Designing a nanobody against the sporulation protein YabP

The target was YabP, a sporulation protein from a Clostridiales bacterium. The site was a patch of strands and an adjoining loop, where hydrophobic side chains lay beside charged ones and exposed backbone.

The target sequence, possibly one domain of the protein: MNTENIKEHSISLKDRSKAALSGILSIDGFDENNIVMRTCNGGLTIQGSGLHIDRFDSVTGDMTISGTVDAIVYFEVRKSGKKTLFGGKRG

The starting nanobody: QVQLVESGGGLVQAGGSLRLSCAASGITFRIIGVGWYRQAPGKERELVAGIDLRTGFIYYADSVKGRFTISRDNAKNTVYLQMNSLKPEDTAVYYCAARVYGGGYKIYWGQGTQVTVSS

The predicted pose of the binder on its target:
Amino acid sequence: MNTENIKEHSISLKDRSKAALSGILSIDGFDENNIVMRTCNGGLTIQGSGLHIDRFDSVTGDMTISGTVDAIVYFEVRKSGKKTLFGGKRG
Amino acid sequence: QVQLVESGGGLVQAGGSLRLSCAASGITFRIIGVGWYRQAPGKERELVAGIDLRTGFIYYADSVKGRFTISRDNAKNTVYLQMNSLKPEDTAVYYCAARVYGGGYKIYWGQGTQVTVSS
Repeated sequence: MNTENIKEHSISLKDRSKAALSGILSIDGFDENNIVMRTCNGGLTIQGSGLHIDRFDSVTGDMTISGTVDAIVYFEVRKSGKKTLFGGKRG
Repeated sequence: QVQLVESGGGLVQAGGSLRLSCAASGITFRIIGVGWYRQAPGKERELVAGIDLRTGFIYYADSVKGRFTISRDNAKNTVYLQMNSLKPEDTAVYYCAARVYGGGYKIYWGQGTQVTVSS
């Protein structure tokens, strides 16, 4: 059984200190100041201090982060051979 | 399109060890994440350990940290759960599940393998 028809990413942040996220595909890197991730809807960086990944279900894409959150930043994810912001239009 | 087969379950005395295997088969695909889950009678299924196969990030539930180790053998398309220092509380059906990329978000589940820890 799969949930293919639901392609959702969400983030819920409580008190700038506890974040619940969905739609997370992978964690590219992390430390106490930055958590860099791939989501089903683009790249995502959480910036702050004392950041910790409390839980990550790599199958369902659910994640919980704690710490002090200063910024939530989405970015373009470079794809192999695919067009991106700087890759130009399809011919 | 993907099949997952768990093996390695059984009956073991407290303090013992078991190694579970989750072998993937089917068409060529990109599995990006694998998780081990367990469900004891009367309880909800819980994530025990997971691995992000793209980056190697590993998660363990607090109840198993230091006792369980998830690992992989890419040549065999197999993920393992090494369970040491087993306790009666670890008694459950253990399932593996895999997340596969391709046209969105797909999850495949195994049929489960029983682990019983006797005192």

Numbering ran sequentially along each chain, without an antibody scheme. Every structure and binding effect here came from computation, and none from measurement.

At the start, the binder's CDR2 laid F57 against target I27, F30, I53 and F56, and Y59 against target R55 and F56. Its framework residues Y37 and L47 met target D57, while A97, R99 and I107 in CDR3 gathered around target V59. Each variant was made from the best design so far, the baseline, and compared with it.

1. Changing Y to I at position 59 and G to S at position 104 was predicted to be deleterious. In CDR2, isoleucine still lay against target R55 and F56, but without tyrosine's flat ring or hydroxyl. In CDR3, serine only grazed target N5, where glycine had made no steady contact. Either substitution could have carried the cost, and neither was kept.

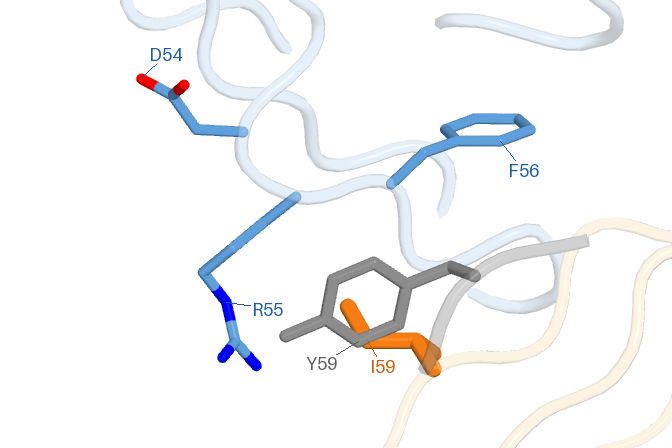
Y to I at position 59 beside target D54, R55 and F56, with the old side chain gray, the new one orange and target residues blue. In every panel, a dashed line is a polar contact in that particular model; the text follows the consensus of the predictions, so the two can differ.

2. With R to N at position 54 and Y to E at position 59, predicted binding was far weaker. The original CDR2 residues had rested on target S26, R55 and F56, but the variant could not be placed reliably, so its contacts were unknown. A glutamate near target D54 and D57 might have been repelled, although the two substitutions could not be separated.

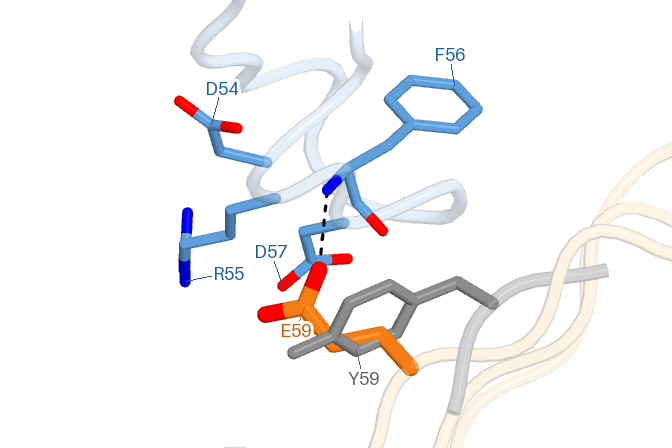
Y to E at position 59, with target D54, R55, F56 and D57.

3. The pair F to D at position 29 and T to S at position 55 was predicted to be beneficial. Position 29, in CDR1, made no steady target contact in either form. In CDR2, serine stayed against target I27 but lacked threonine's hydrogen bond to its backbone, and binder D52 lost a similar bond. Meanwhile binder L47, D52 and Y59 gained contact with target R55, F56 and D54, respectively. The smaller side chain may have let the loop settle differently, but neither substitution was tested alone. Both entered the baseline.

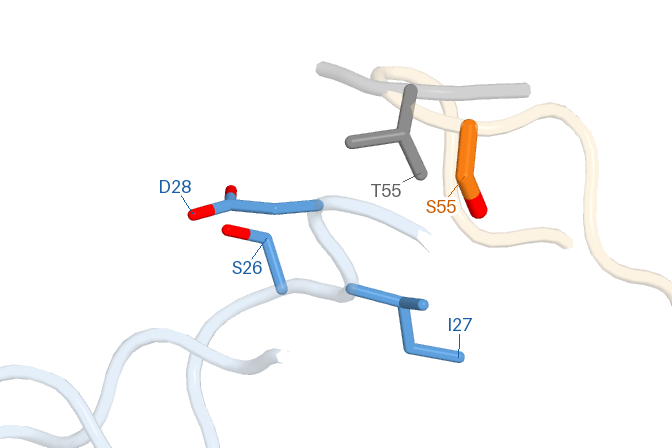
T to S at position 55, with target S26, I27 and D28.

4. Predicted binding weakened on changing F to Y at position 57. The ring kept its neighbors, target I27, F30, I53 and F56, and the hydroxyl added a hydrogen bond to the backbone of I53. Binder D52 regained its bond to target I27, while binder Y59 left target D54. Perhaps the new bonds did not repay the cost of taking a hydroxyl out of water into a hydrophobic patch.

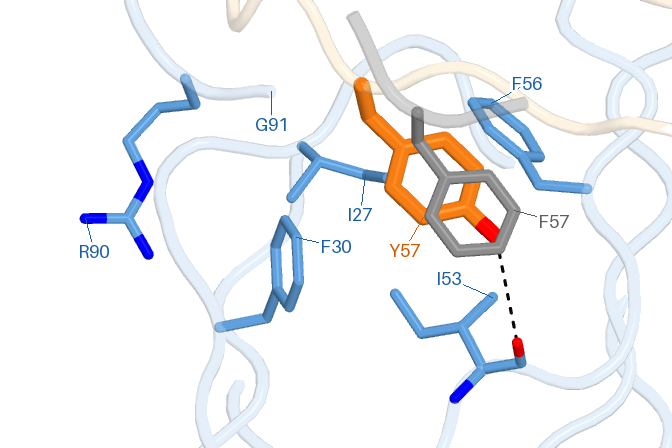
F to Y at position 57, among target I27, F30, I53 and F56.

5. The substitution I to K at position 107, in CDR3, was predicted to be deleterious. Isoleucine had touched target V59 and shared a backbone hydrogen bond with target E4. Lysine still reached V59, but traded that bond for a salt bridge to E4. Although CDR2 gained hydrogen bonds, binder V34 and R99 lost theirs to target S58 and I24. Salt bridges exposed to water often contribute little, and this one may not have covered the losses.

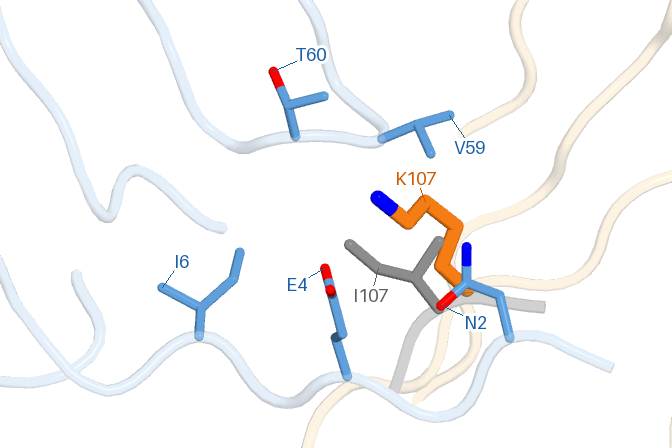
I to K at position 107, with target E4, V59 and T60.

6. Changing F to I at position 57 made predicted binding much weaker. Isoleucine reached target I27 and F30 but no longer I53 or F56, and binder Y37, L47 and R54 also lost contacts. Hydrophobicity alone appeared insufficient, since a short, branched side chain did not span the patch as the ring had.

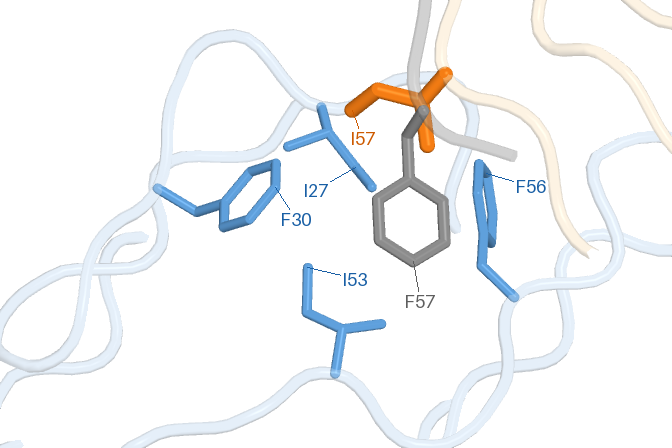
F to I at position 57, among target I27, F30, I53 and F56.

7. For Y to H at position 105, predicted binding was stronger, and histidine joined the baseline. Both rings leaned from CDR3 onto target L25, and the only other difference was the loss of binder R99's hydrogen bond to the backbone of target I24. The contacts did not explain the gain.

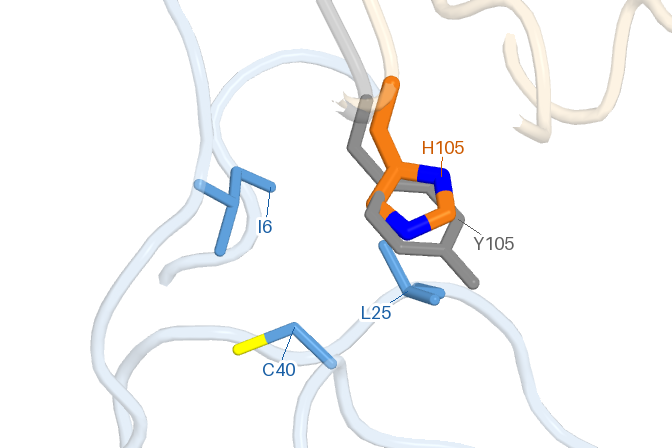
Y to H at position 105, with target I6, L25 and C40.

8. Next along CDR3, K to L at position 106 was predicted to be deleterious. Lysine had lain against target T3, whereas leucine only brushed T3, E4 and N5. Binder W109 picked up target N2, but binder Y59 lost a hydrogen bond to target R55. This polar stretch of the target probably offered little to a hydrophobic side chain.

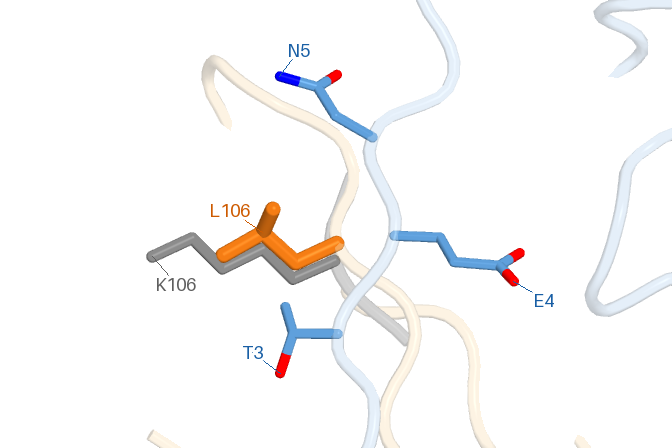
K to L at position 106, with target T3, E4 and N5.

9. Made alone, Y to I at position 59 was predicted to be strongly deleterious. In this baseline, tyrosine rested against target D54 and R55 and hydrogen-bonded to R55. Isoleucine lacked that bond and made only glancing contact with target D54, R55 and F56. This isolated the tyrosine's value, and suggested that a long ring with a polar tip suited this charged surface.

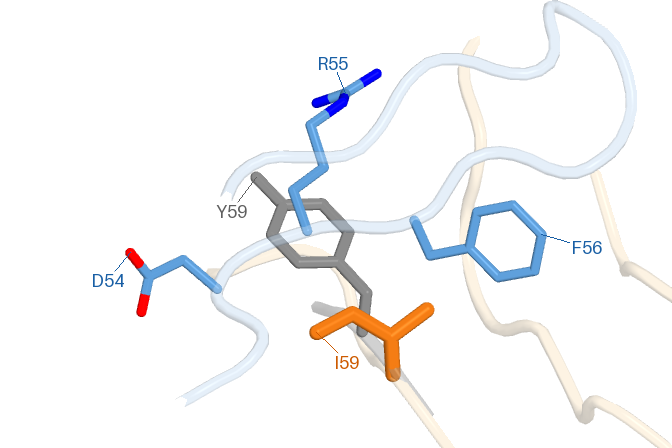
Y to I at position 59, with target D54, R55 and F56.

10. Combining F to L at position 57 with G to L at position 104 gave far weaker predicted binding. Of the target's hydrophobic patch, binder L57 retained only F56. Binder L104 touched target N5 but lacked glycine's backbone hydrogen bond with target I6. Other contacts rearranged, including new backbone bonds from binder R99. Both local losses plausibly mattered, and the first echoed isoleucine at position 57.

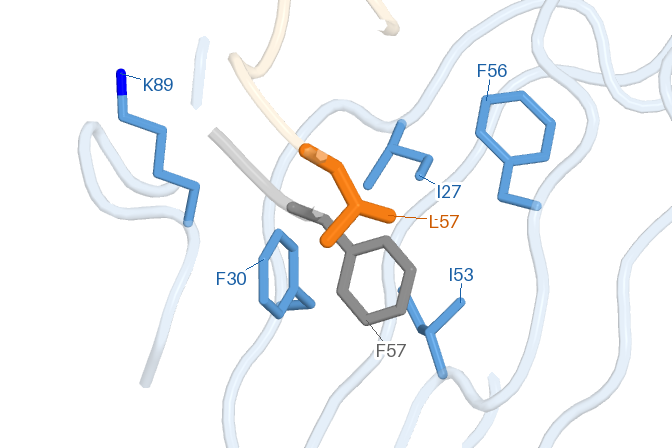
F to L at position 57, among target I27, F30, I53 and F56.

11. Together, G to K at position 50 and R to H at position 54 were predicted to be strongly deleterious. In the baseline's CDR2, glycine just reached target S58, while arginine touched target S26, formed a salt bridge with target D28 and lay near the like charge of target R38. No dependable arrangement of the complex emerged for the variant. Lysine may have lacked room where glycine had been, but that remained a guess.

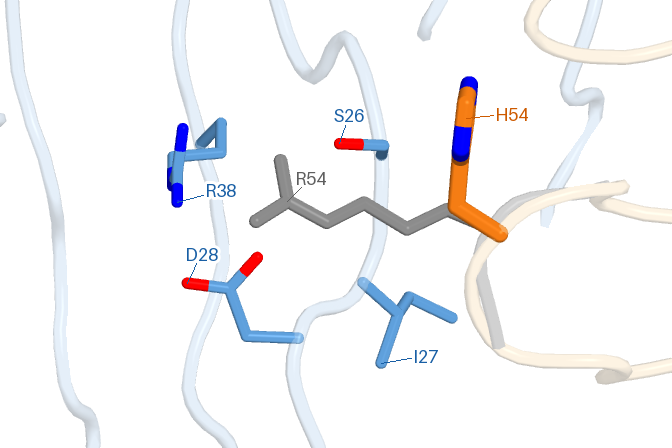
R to H at position 54, with the variant laid onto the earlier design's pose beside target S26, D28 and R38.

12. Changing I to T at position 32 and F to Y at position 57 was predicted to be neutral, so the baseline stood. In CDR1, threonine largely withdrew from target L25, which isoleucine had touched. Binder R99 gained contact with L25 and bonds to the backbones of target L25 and S58, while losing one to target V59. Binder Y57 again bonded to target I53, and binder Y59 lost its bond to target R55. Since Y57 alone had been unfavorable earlier, threonine may have offset its cost.

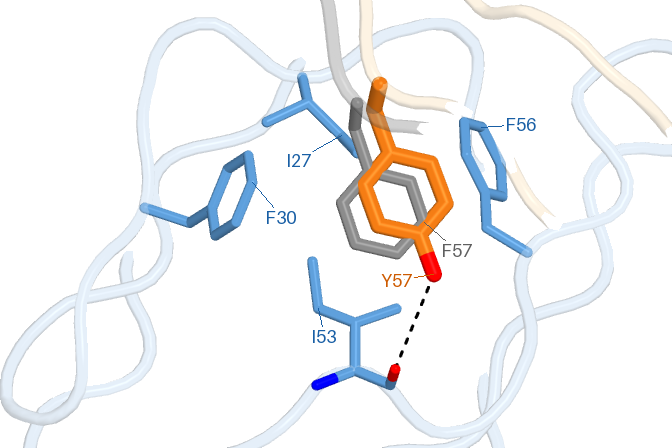
F to Y at position 57, with target I27, F30, I53 and F56.

13. With I to T at position 32 and R to A at position 54, predicted binding was stronger. Threonine again eased away from target L25, and binder R99 made the same new contacts, suggesting that the smaller residue gave it room. Alanine only skimmed target S26, giving up arginine's salt bridge with target D28 but also its likely repulsion from target R38. The credit could not be divided, and both substitutions were carried forward.

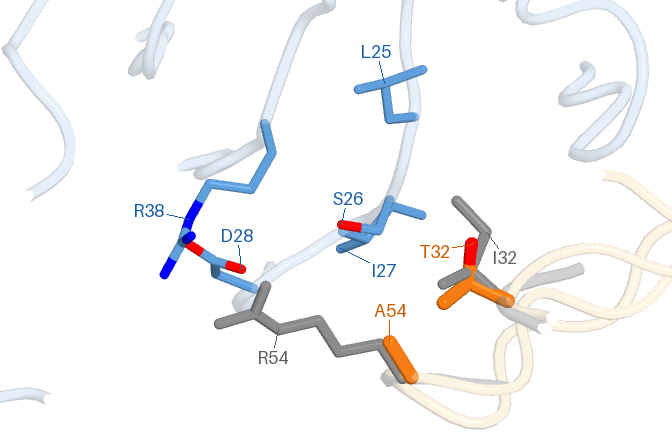
R to A at position 54 and I to T at position 32, with target L25, S26, D28 and R38.

14. The combination of Y to N at position 59 and G to T at position 104 was predicted to be deleterious. Asparagine touched target R55 and F56 without tyrosine's hydrogen bond. Threonine preserved the backbone bond with target I6 and added contact with target N5. The binder also shifted, meeting target F86 and G87, so the lost tyrosine bond was only one possible cause.

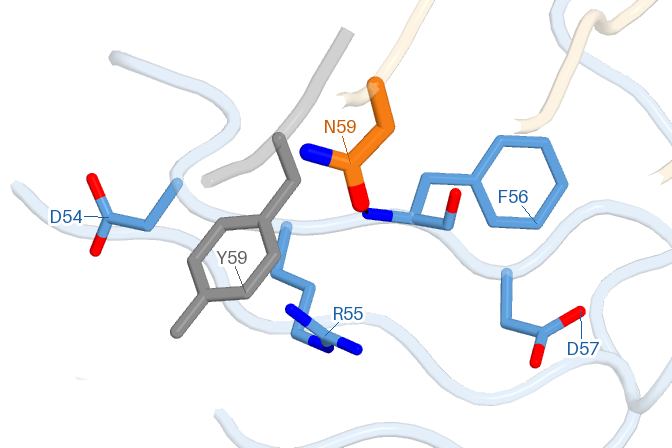
Y to N at position 59, with target D54, R55, F56 and D57.

15. Predicted binding was much weaker with Y to W at position 59 and A to V at position 97. Tryptophan stayed against target R55 but hydrogen-bonded to the backbone of target D54 instead. Valine, like alanine, touched target V59 from CDR3. The binder moved, and its G104 and I107 lost their backbone bonds with target E4 and I6, the former's partner being I6. Extra bulk at either position may have pushed the interface out of alignment.

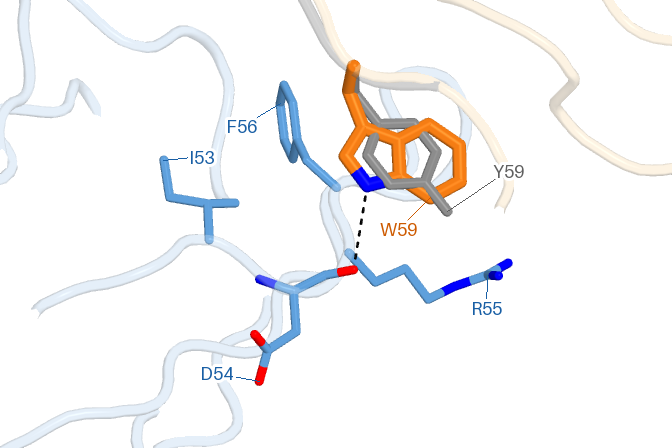
Y to W at position 59, with the old binder laid onto the new pose beside target D54, R55 and F56.

16. On its own, G to L at position 104 was predicted to be deleterious. The backbone hydrogen bond with target I6 disappeared, leucine scarcely reached target N5 and I6, and binder Y101 came off target L25. Glycine probably helped CDR3 adopt a shape suited to backbone pairing, although threonine had shown that the bond could survive a side chain here.

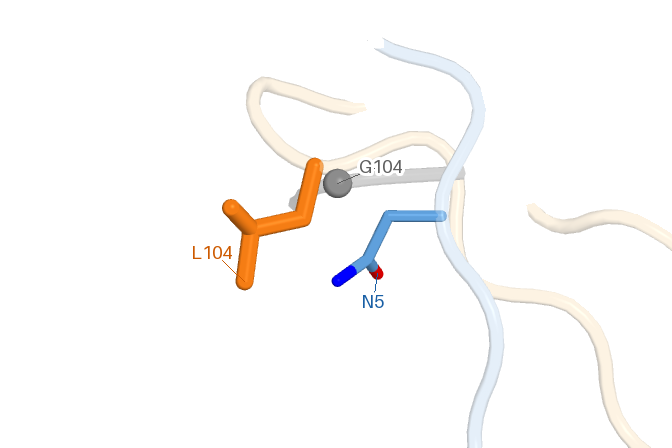
G to L at position 104, beside target N5.

17. Changing F to Y at position 57 and H to Y at position 105 weakened predicted binding. Binder Y57 covered the usual hydrophobic patch, this time with no hydrogen bond to the target. Binder Y105 reached target I6 as well as L25, but binder Y101 lost L25, and hydrogen bonds rearranged in both loops. The outcome agreed with the earlier single substitutions, which had favored phenylalanine and histidine at these positions.

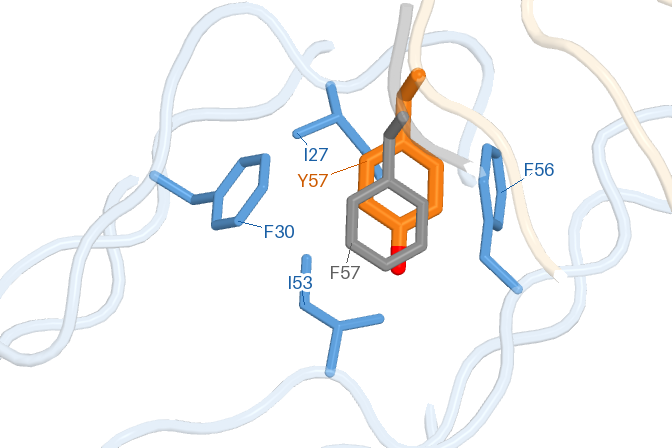
F to Y at position 57, beside target I27, F30, I53 and F56.

18. The pair A to G at position 54 and H to Y at position 105 was predicted to be strongly deleterious. The binder shifted, and glycine grazed target K83 where alanine had grazed target S26. Tyrosine kept target L25 and added hydrogen bonds with target I6 and K82. However, binder D52 and R99 lost bonds to the backbones of target I27 and V59, and binder Y101 again left L25. Glycine may have loosened CDR2, compounding a cost from the tyrosine.

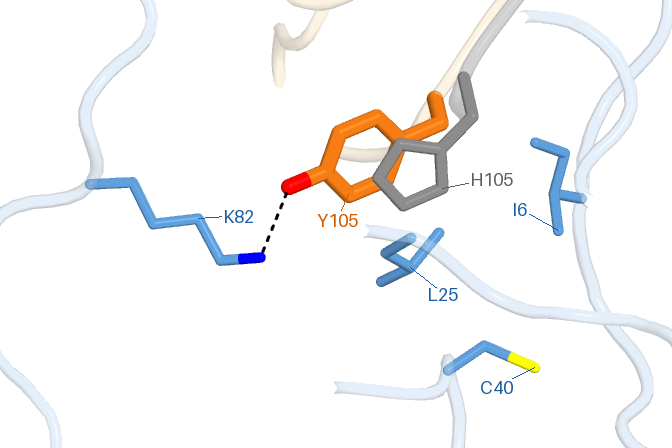
H to Y at position 105, with target I6, L25, C40 and K82.

The best design was variant 13, with a confidently modelled interface and far stronger predicted binding than the start. It carried F to D at position 29, I to T at position 32, R to A at position 54, T to S at position 55 and Y to H at position 105.

Its sequence: QVQLVESGGGLVQAGGSLRLSCAASGITDRITGVGWYRQAPGKERELVAGIDLASGFIYYADSVKGRFTISRDNAKNTVYLQMNSLKPEDTAVYYCAARVYGGGHKIYWGQGTQVTVSS

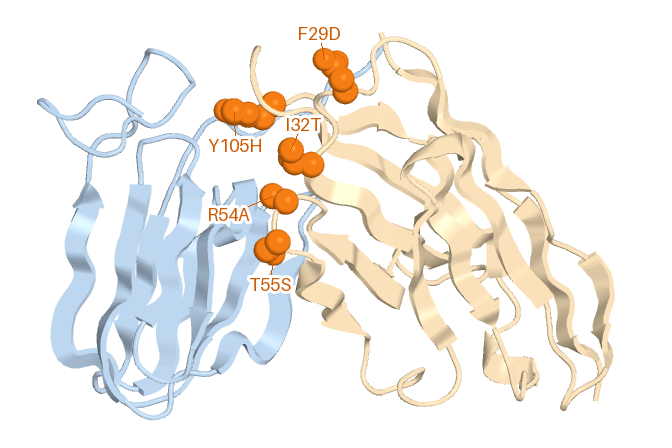
The whole final complex, with the target pale blue, the binder pale orange and side chains that differ from the start as orange spheres.

What, then, did this target want? Most clearly, the predictions favored two aromatic residues in CDR2: F57 to span target I27, F30, I53 and F56, and Y59 to lie against target R55 and hydrogen-bond to it. No variant replacing either improved on its baseline. Nearby, the favored design had small residues, A54 and S55, though each arrived with another substitution. Its framework Y37 and L47 held target D57 and were never varied.

In CDR3, the predictions favored G104 and I107 pairing with the backbone of target I6 and E4, histidine over tyrosine at 105 against target L25, and lysine over leucine at 106. Binder R99 bonded to the backbone of target L25, S58 and V59, possibly helped by the smaller T32 in CDR1. The predictions argued against aliphatic residues or an added hydroxyl at binder position 57, isoleucine at 59, leucine at 104 and lysine at 107. Lysine at 50, glycine at 54 and valine at 97 were suspect only from paired substitutions. A new hydrogen bond or salt bridge was, by itself, a poor guide to stronger predicted binding.